# Exploring a nanobody's interface with ribonuclease P protein

The target is the protein component of ribonuclease P, a tRNA-processing enzyme, from Bacteroidia.

Target sequence: MEKTLPTFDIQNRRFTLKKEERLRSKIIINKLFSEGESFLSYPLKIVYLNTKLPVKNKVQVGFSVSKKSFKNAVKRNLLKRRMKEAYRLNKHTLLETGADTQWAIFIIFIGKEILDYKSIEQSMKKALLRCTKITLTEK

Starting nanobody: QVQLVESGGGLVQPGGRLRLSCAASGFTGPPRNMQWYRQSPGTERELVAAIDFKVNTLDYGDSVKGRFTISRDNAKTTVYLEMNSLKPEDTATYYCSALYGPGDYWGRGTQVTVSS

Co-folded model of the target and the binder:
Amino acid sequence: MEKTLPTFDIQNRRFTLKKEERLRSKIIINKLFSEGESFLSYPLKIVYLNTKLPVKNKVQVGFSVSKKSFKNAVKRNLLKRRMKEAYRLNKHTLLETGADTQWAIFIIFIGKEILDYKSIEQSMKKALLRCTKITLTEK
Amino acid sequence: QVQLVESGGGLVQPGGRLRLSCAASGFTGPPRNMQWYRQSPGTERELVAAIDFKVNTLDYGDSVKGRFTISRDNAKTTVYLEMNSLKPEDTATYYCSALYGPGDYWGRGTQVTVSS
């Protein structure tokens, strides 16, 4: 089945993942992995922390795939790309809350096998709904 | 010293039931998430059930939905796995796992064998 550009273009334009949305600060990442909390939306592990960000955005997000599970960089990059796409298309539920807090989030693929986009998106949707609940109830 | 201790495994006939327990100790507060995984020789470890204490949600692996139930005690330091309608395919070592802060913690596992 051939994918058409018009539908893809419209959806991508609304849901871009910009540089300021990416978690890149080593200081914040270190703080996240020392002070953060985590939960599971298998095969995703989400690590998160309420902390000030160097940008006005509510959330900065990072992605990784376990090297223990996948030694092949091509497979890791494929999974990471699918995770980023799933996040990009579904982040609105997280970003459109009324909460005034900022969050650093790292989303880690901990599964043992290559999963298709639909499977990753299902787990991403569940993860983002849980993140939304967390941002509305935690300080 | 953080510990997760599984118990309740054993030999049971097909169609039978078992209740596994996982006691958590050494944490300064209750873990946010606790899970059960299982692994048979020659296979990858798979998620069986998970409970998130913060948002009070439950997850189950597709192969155990409707047959297994995860629950907890009031102190949130022990989780249980009630296993009903057991099948030979459920034979595995069952591991308790907990997420606390950013870290993962694991028990040593308990053996469940379903055989006539």

The site spans strand residues Ser38, Phe39, Leu40 and Lys45, with neighboring loops and helices. Numbering is sequential, not by an antibody scheme. All structures and binding outcomes here are computed, not measured.

Each trial modifies the template, the best design so far. Substituted residues belong to the nanobody, and their contact partners to the target.

## 1. Val55Ile/Gly101Glu/Gly103Asp

Val55 in CDR2 rests against Lys133. In CDR3, Gly101 hydrogen-bonds backbone to backbone with Ser38, and Gly103 grazes Ser38 and Lys45. With these substitutions, affinity will probably fall sharply. No reliable complex emerges, so new contacts are unknown. Replacing both glycines may restrict the loop's shape.

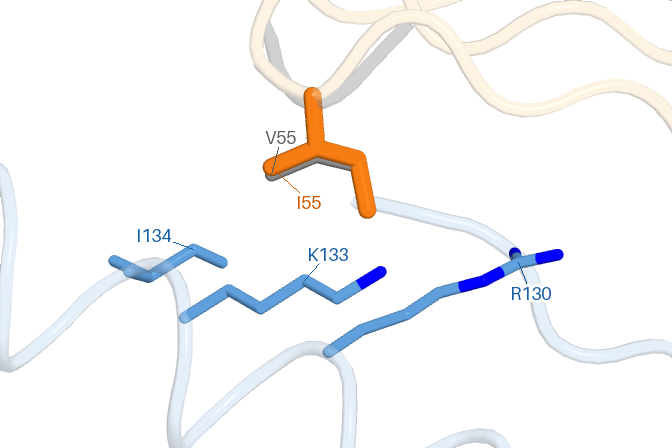
Val55Ile overlaid on the template pose near Arg130, Lys133 and Ile134, with the old side chain gray, the new one orange and target residues blue. The close-ups each come from a single predicted structure, whose polar contacts are dashed; a bond that most other predictions lack is treated as absent in the text.

## 2. Lys54Asp/Asp59Glu/Gly101Leu

In CDR2, Lys54 and Asp59 form salt bridges with Glu138 and Arg130, respectively, while Gly101 holds Ser38. This variant's predicted binding is far weaker than the template's, and its position is uncertain. Asp54 might repel Glu138, and leucine might crowd the backbone pairing.

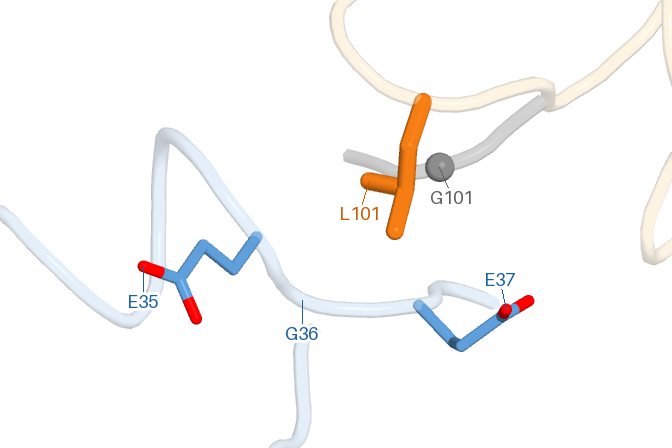
Gly101Leu overlaid on the template pose beside Glu35, Gly36 and Glu37.

## 3. Asn33His/Asp52Glu/Pro102Val/Asp104Met

Asn33 in CDR1 hydrogen-bonds to Ser38's backbone and touches Phe39, which Asp52 in CDR2 just reaches. In CDR3, Pro102 meets Phe33 and Ser34, and Asp104 pairs with Lys45. With all four replaced, the binder is predicted to underperform the template badly, without a dependable placement. Methionine cannot keep the salt bridge, though any substitution could be responsible.

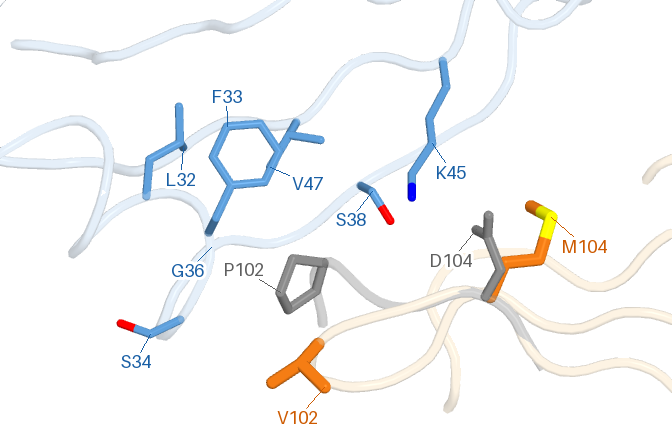
Pro102Val/Asp104Met overlaid on the template pose near Phe33, Ser34 and Lys45.

## 4. Leu99Lys/Gly103Pro/Asp104Thr

Leu99 in CDR3 lies across Ser38, Phe39 and Leu40, while Gly103 and Asp104 sit by Lys45. Following these substitutions, the nanobody is expected to bind much more weakly, and its orientation is unresolved. Lysine may suit this largely hydrophobic patch poorly, and proline may distort the loop.

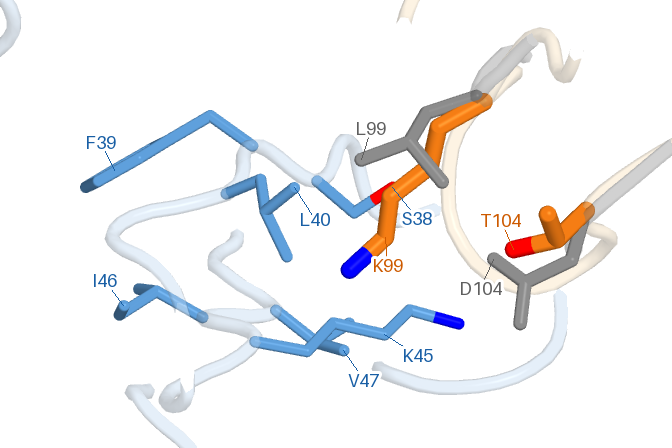
Leu99Lys/Asp104Thr overlaid on the template pose near Phe39, Leu40 and Lys45.

## 5. Gly101Tyr/Pro102Gly/Asp104Leu

Gly101 bonds to Ser38, and Lys45 engages both Pro102's backbone and Asp104's carboxylate. With these replacements, predicted affinity drops steeply. No trustworthy geometry results, perhaps because added bulk at 101 and flexibility at 102 disturb the backbone bonds.

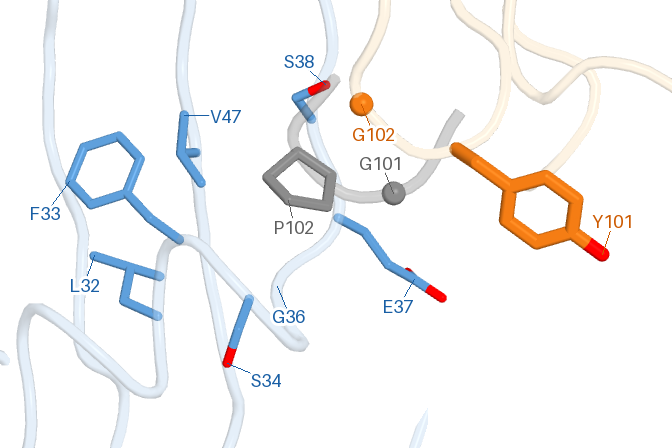
Pro102Gly/Gly101Tyr near Phe33, Gly36 and Ser38.

## 6. Asn33Arg/Thr57Ile/Asp104Leu

Asn33 contacts Ser38 and Phe39, Thr57 in CDR2 brushes Arg130, and Asp104 pairs with Lys45. Computed binding for this variant is far below the template's, with no clear docking arrangement. Arginine may be too long for Asn33's place, and leucine offers Lys45 no polar partner.

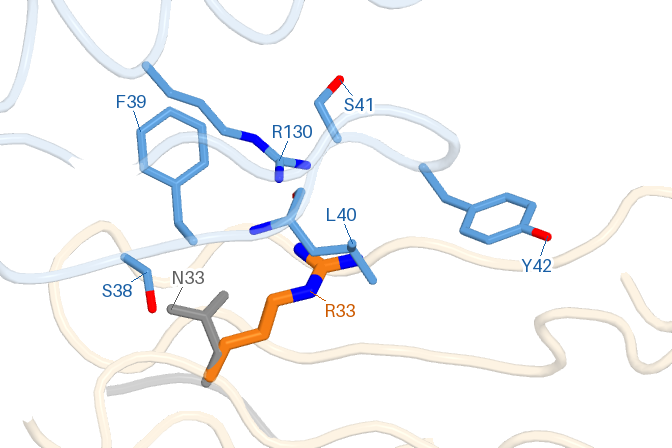
Asn33Arg overlaid on the template pose near Ser38, Phe39 and Arg130.

## 7. Asp52Leu/Leu99Val/Pro102Leu/Gly103Trp

Asp52 skims Phe39, Leu99 covers the strand, Pro102 meets Phe33, and Gly103 makes only glancing contact. With these hydrophobic replacements in place, the binder trails the template widely in prediction and cannot be placed reliably. Valine may fall short of the strand, while the larger residues may crowd CDR3.

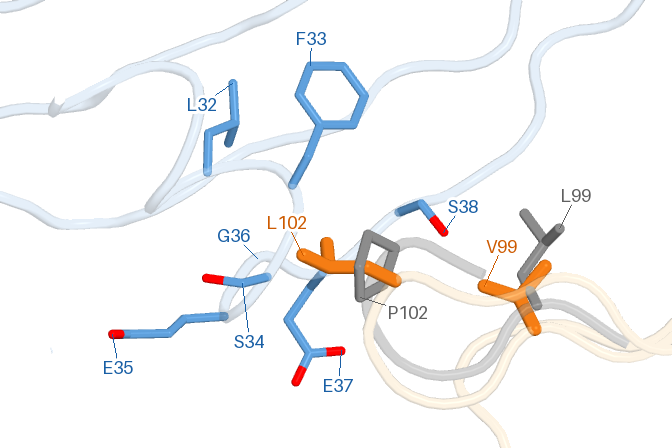
Pro102Leu/Leu99Val overlaid on the template pose near Phe33, Ser34 and Ser38.

## 8. Gln35Leu/Pro102Gln/Asp104Phe

Gln35 in CDR1 touches Leu40, Pro102 abuts Phe33 and Ser34, and Asp104 pairs with Lys45. Following the substitutions, modelled binding is much weaker and the arrangement doubtful. Leucine seems a natural neighbor for Leu40, but its effect is inseparable from the added CDR3 bulk and lost charge.

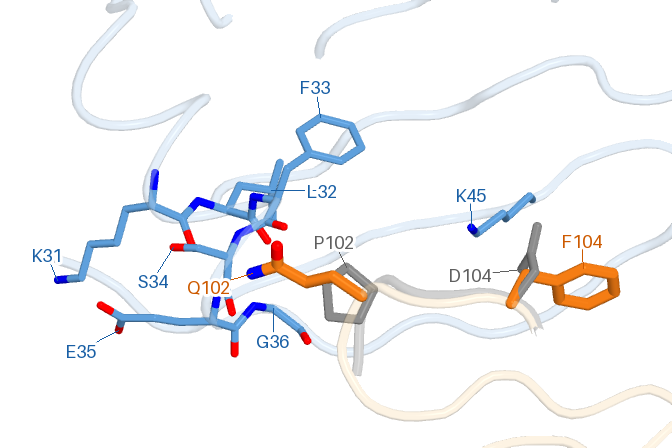
Pro102Gln/Asp104Phe overlaid on the template pose near Phe33, Ser34 and Lys45.

## 9. Asn33Met/Leu99Ile/Gly101Thr/Asp104Glu

Asn33, Leu99 and Gly101 all contact Ser38, and Asp104 engages Lys45. With this combination, affinity will probably decrease greatly. No credible complex is found. Glutamate preserves the charge, but isoleucine and threonine branch near the backbone and may hinder its approach to the strand.

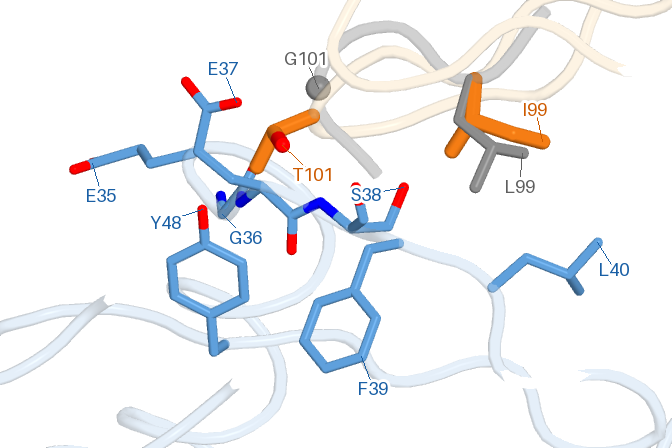
Leu99Ile/Gly101Thr overlaid on the template pose along Ser38, Phe39 and Leu40.

## 10. Arg32Met/Leu99Ile/Gly101Met

Arg32 in CDR1 hydrogen-bonds to Tyr48, touches Ile134 and forms a salt bridge with Glu138. Leu99 and Gly101 hold the strand. This variant's expected binding is far weaker than the template's, its placement undetermined. Methionine cannot reproduce Arg32's polar contacts, but the CDR3 substitutions could equally explain the loss.

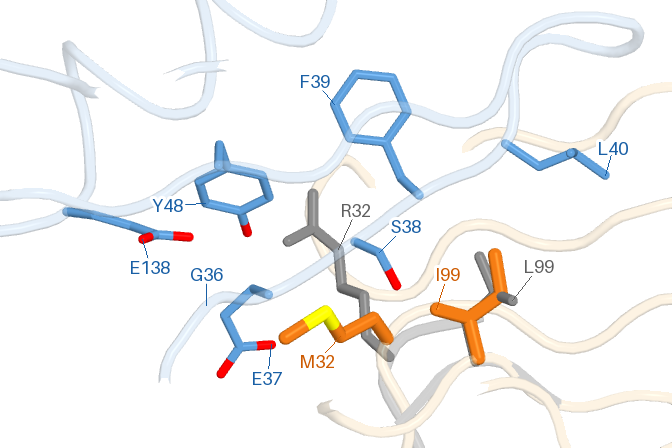
Arg32Met/Leu99Ile overlaid on the template pose near Phe39, Tyr48 and Glu138.

## 11. Arg32Tyr/Leu99Asn/Gly101Thr/Asp104Glu

Arg32 reaches Tyr48 and Glu138, Leu99 and Gly101 meet Ser38, and Asp104 pairs with Lys45. With these replaced, the binder is predicted to fall far behind the template, and no convincing binding mode appears. Polar asparagine may cover Phe39 and Leu40 poorly.

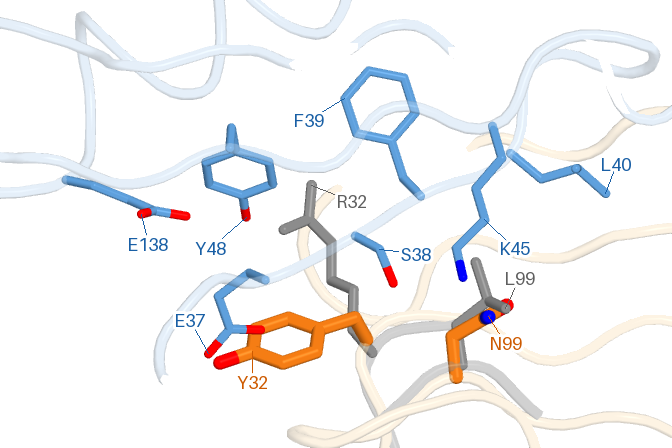
Arg32Tyr/Leu99Asn overlaid on the template pose near Phe39, Leu40 and Tyr48.

## 12. Arg32Asn/Lys54Arg/Gly103Asn/Asp104Thr

Arg32 and Lys54 both pair with Glu138, Gly103 grazes the strands, and Asp104 pairs with Lys45. Following these substitutions, the nanobody is predicted to bind more strongly, and it becomes the template.

Both Glu138 bridges disappear. Asn32 lightly touches Glu37, Arg54 takes over the hydrogen bond to Tyr48, Asn103 stays marginal, and Thr104 hydrogen-bonds to Lys45. Pro102 gains contact with Gly36, while framework Tyr37 leaves Tyr42 and framework Arg45 moves away from Lys112. Relieving that like-charge encounter may help. Asp104Thr also appears in trial 4, so its companions evidently matter.

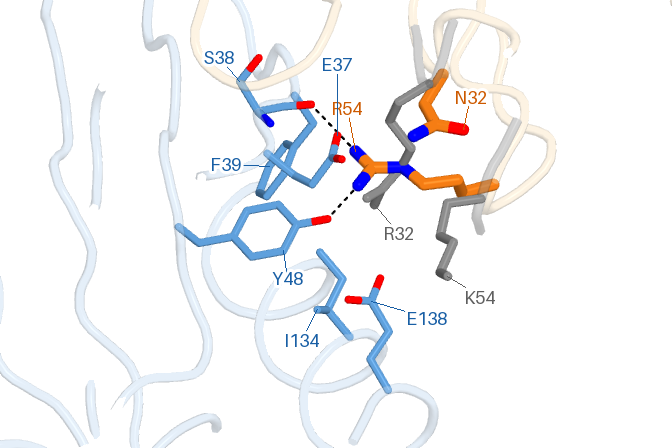
Arg32Asn/Lys54Arg near Glu37, Tyr48 and Glu138.

## 13. Pro30Ile/Asn33Ser/Pro102Ala

Pro30 in CDR1 has no lasting target contact, and Asn33 touches Phe39. Pro102 meets Phe33, Ser34 and Gly36, its backbone bonding to Lys45. With these substitutions, affinity will probably increase, and the variant becomes the template.

Neither Ile30 nor Ser33 holds a steady contact. Ala102 loses Ser34 but keeps the others and adds a backbone-to-backbone hydrogen bond with Gly36. Unlike proline, alanine has an amide hydrogen to donate, a plausible but unisolated reason for the gain. Arg54 trades Tyr48 for a salt bridge with Glu37, and framework Glu46 pairs with Lys112.

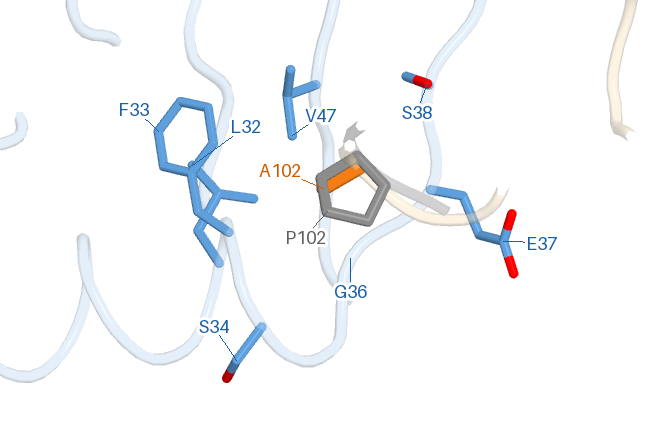
Pro102Ala near Phe33, Ser34 and Gly36.

## 14. Asp52Gln/Leu99Thr/Gly101Asn/Thr104Tyr

Asp52 now pairs with Arg130, Leu99 and Gly101 hold the strand, and Thr104 bonds to Lys45. This variant's computed binding is far weaker than the template's, with no reliable complex. Neutral glutamine cannot keep the salt bridge, and the strand contacts may also suffer.

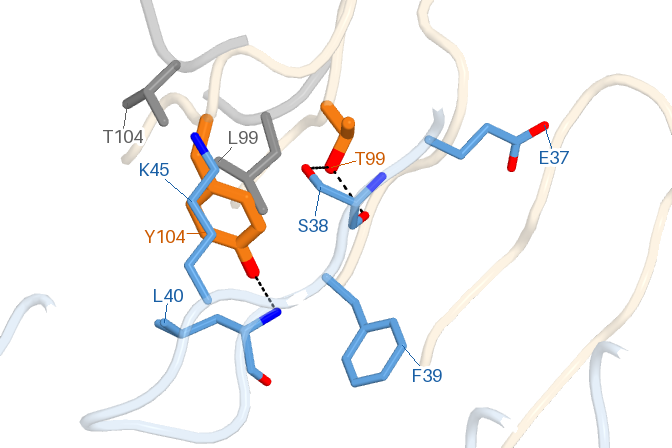
Leu99Thr/Thr104Tyr near Phe39, Leu40 and Lys45.

## 15. Val55Phe/Ala102Pro/Asn103Asp

Val55 rests against Arg130, Ala102 bonds to Gly36 and Lys45, and Asn103 skims Phe33, Ser38 and Lys45. With these substitutions in place, the binder is predicted to underperform the template, which is retained.

Phe55 additionally reaches Ile134 and Asp103 stays marginal. Proline regains Ser34 but loses the Gly36 hydrogen bond. Thr57 bonds to Arg130 and Arg54 returns to Tyr48, while the Asp52–Arg130 and Arg54–Glu37 salt bridges vanish. These losses probably outweigh the gains.

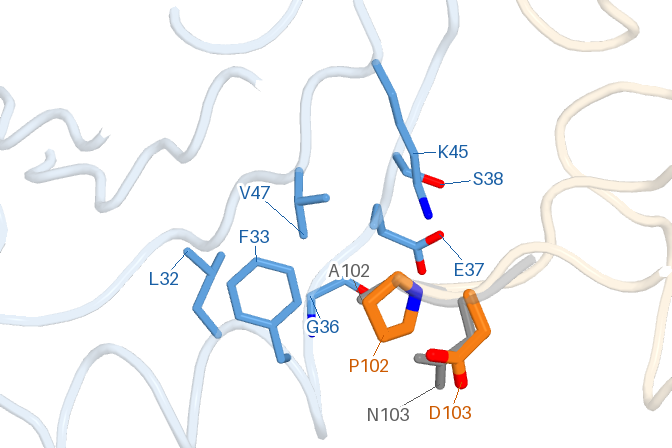
Ala102Pro/Asn103Asp near Phe33, Gly36 and Lys45.

## What this target wants

The best design comes from trial 13 and carries Pro30Ile/Arg32Asn/Asn33Ser/Lys54Arg/Pro102Ala/Gly103Asn/Asp104Thr. Its interface is confidently modelled, and its predicted binding far exceeds the starting design's.

Final nanobody: QVQLVESGGGLVQPGGRLRLSCAASGFTGIPNSMQWYRQSPGTERELVAAIDFRVNTLDYGDSVKGRFTISRDNAKTTVYLEMNSLKPEDTATYYCSALYGANTYWGRGTQVTVSS

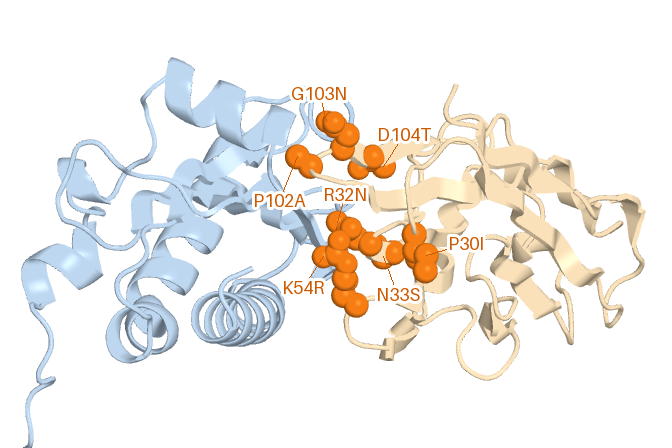
The final complex, with the target pale blue, the nanobody pale orange and substituted side chains as orange spheres.

The predictions favor a CDR3 that lies close to the target's backbone: hydrophobic Leu99 over Phe39 and Leu40, Gly101 bonded to Ser38, small Ala102 bonded to Gly36, and polar Thr104 beside Lys45. Asn32 adds hydrogen bonds to Glu37 and Ser38.

Around this core, they favor complementary charges, with nanobody Glu46, Asp52 and Arg54 facing Lys112, Arg130 and Glu37, respectively. Gln35 against Leu40 and framework Leu47 against Tyr42 add packing.

They discourage replacing Leu99 or Gly101, restoring proline at 102, or putting large hydrophobic residues at 104. Because every trial combines substitutions, these preferences remain inferences rather than isolated effects.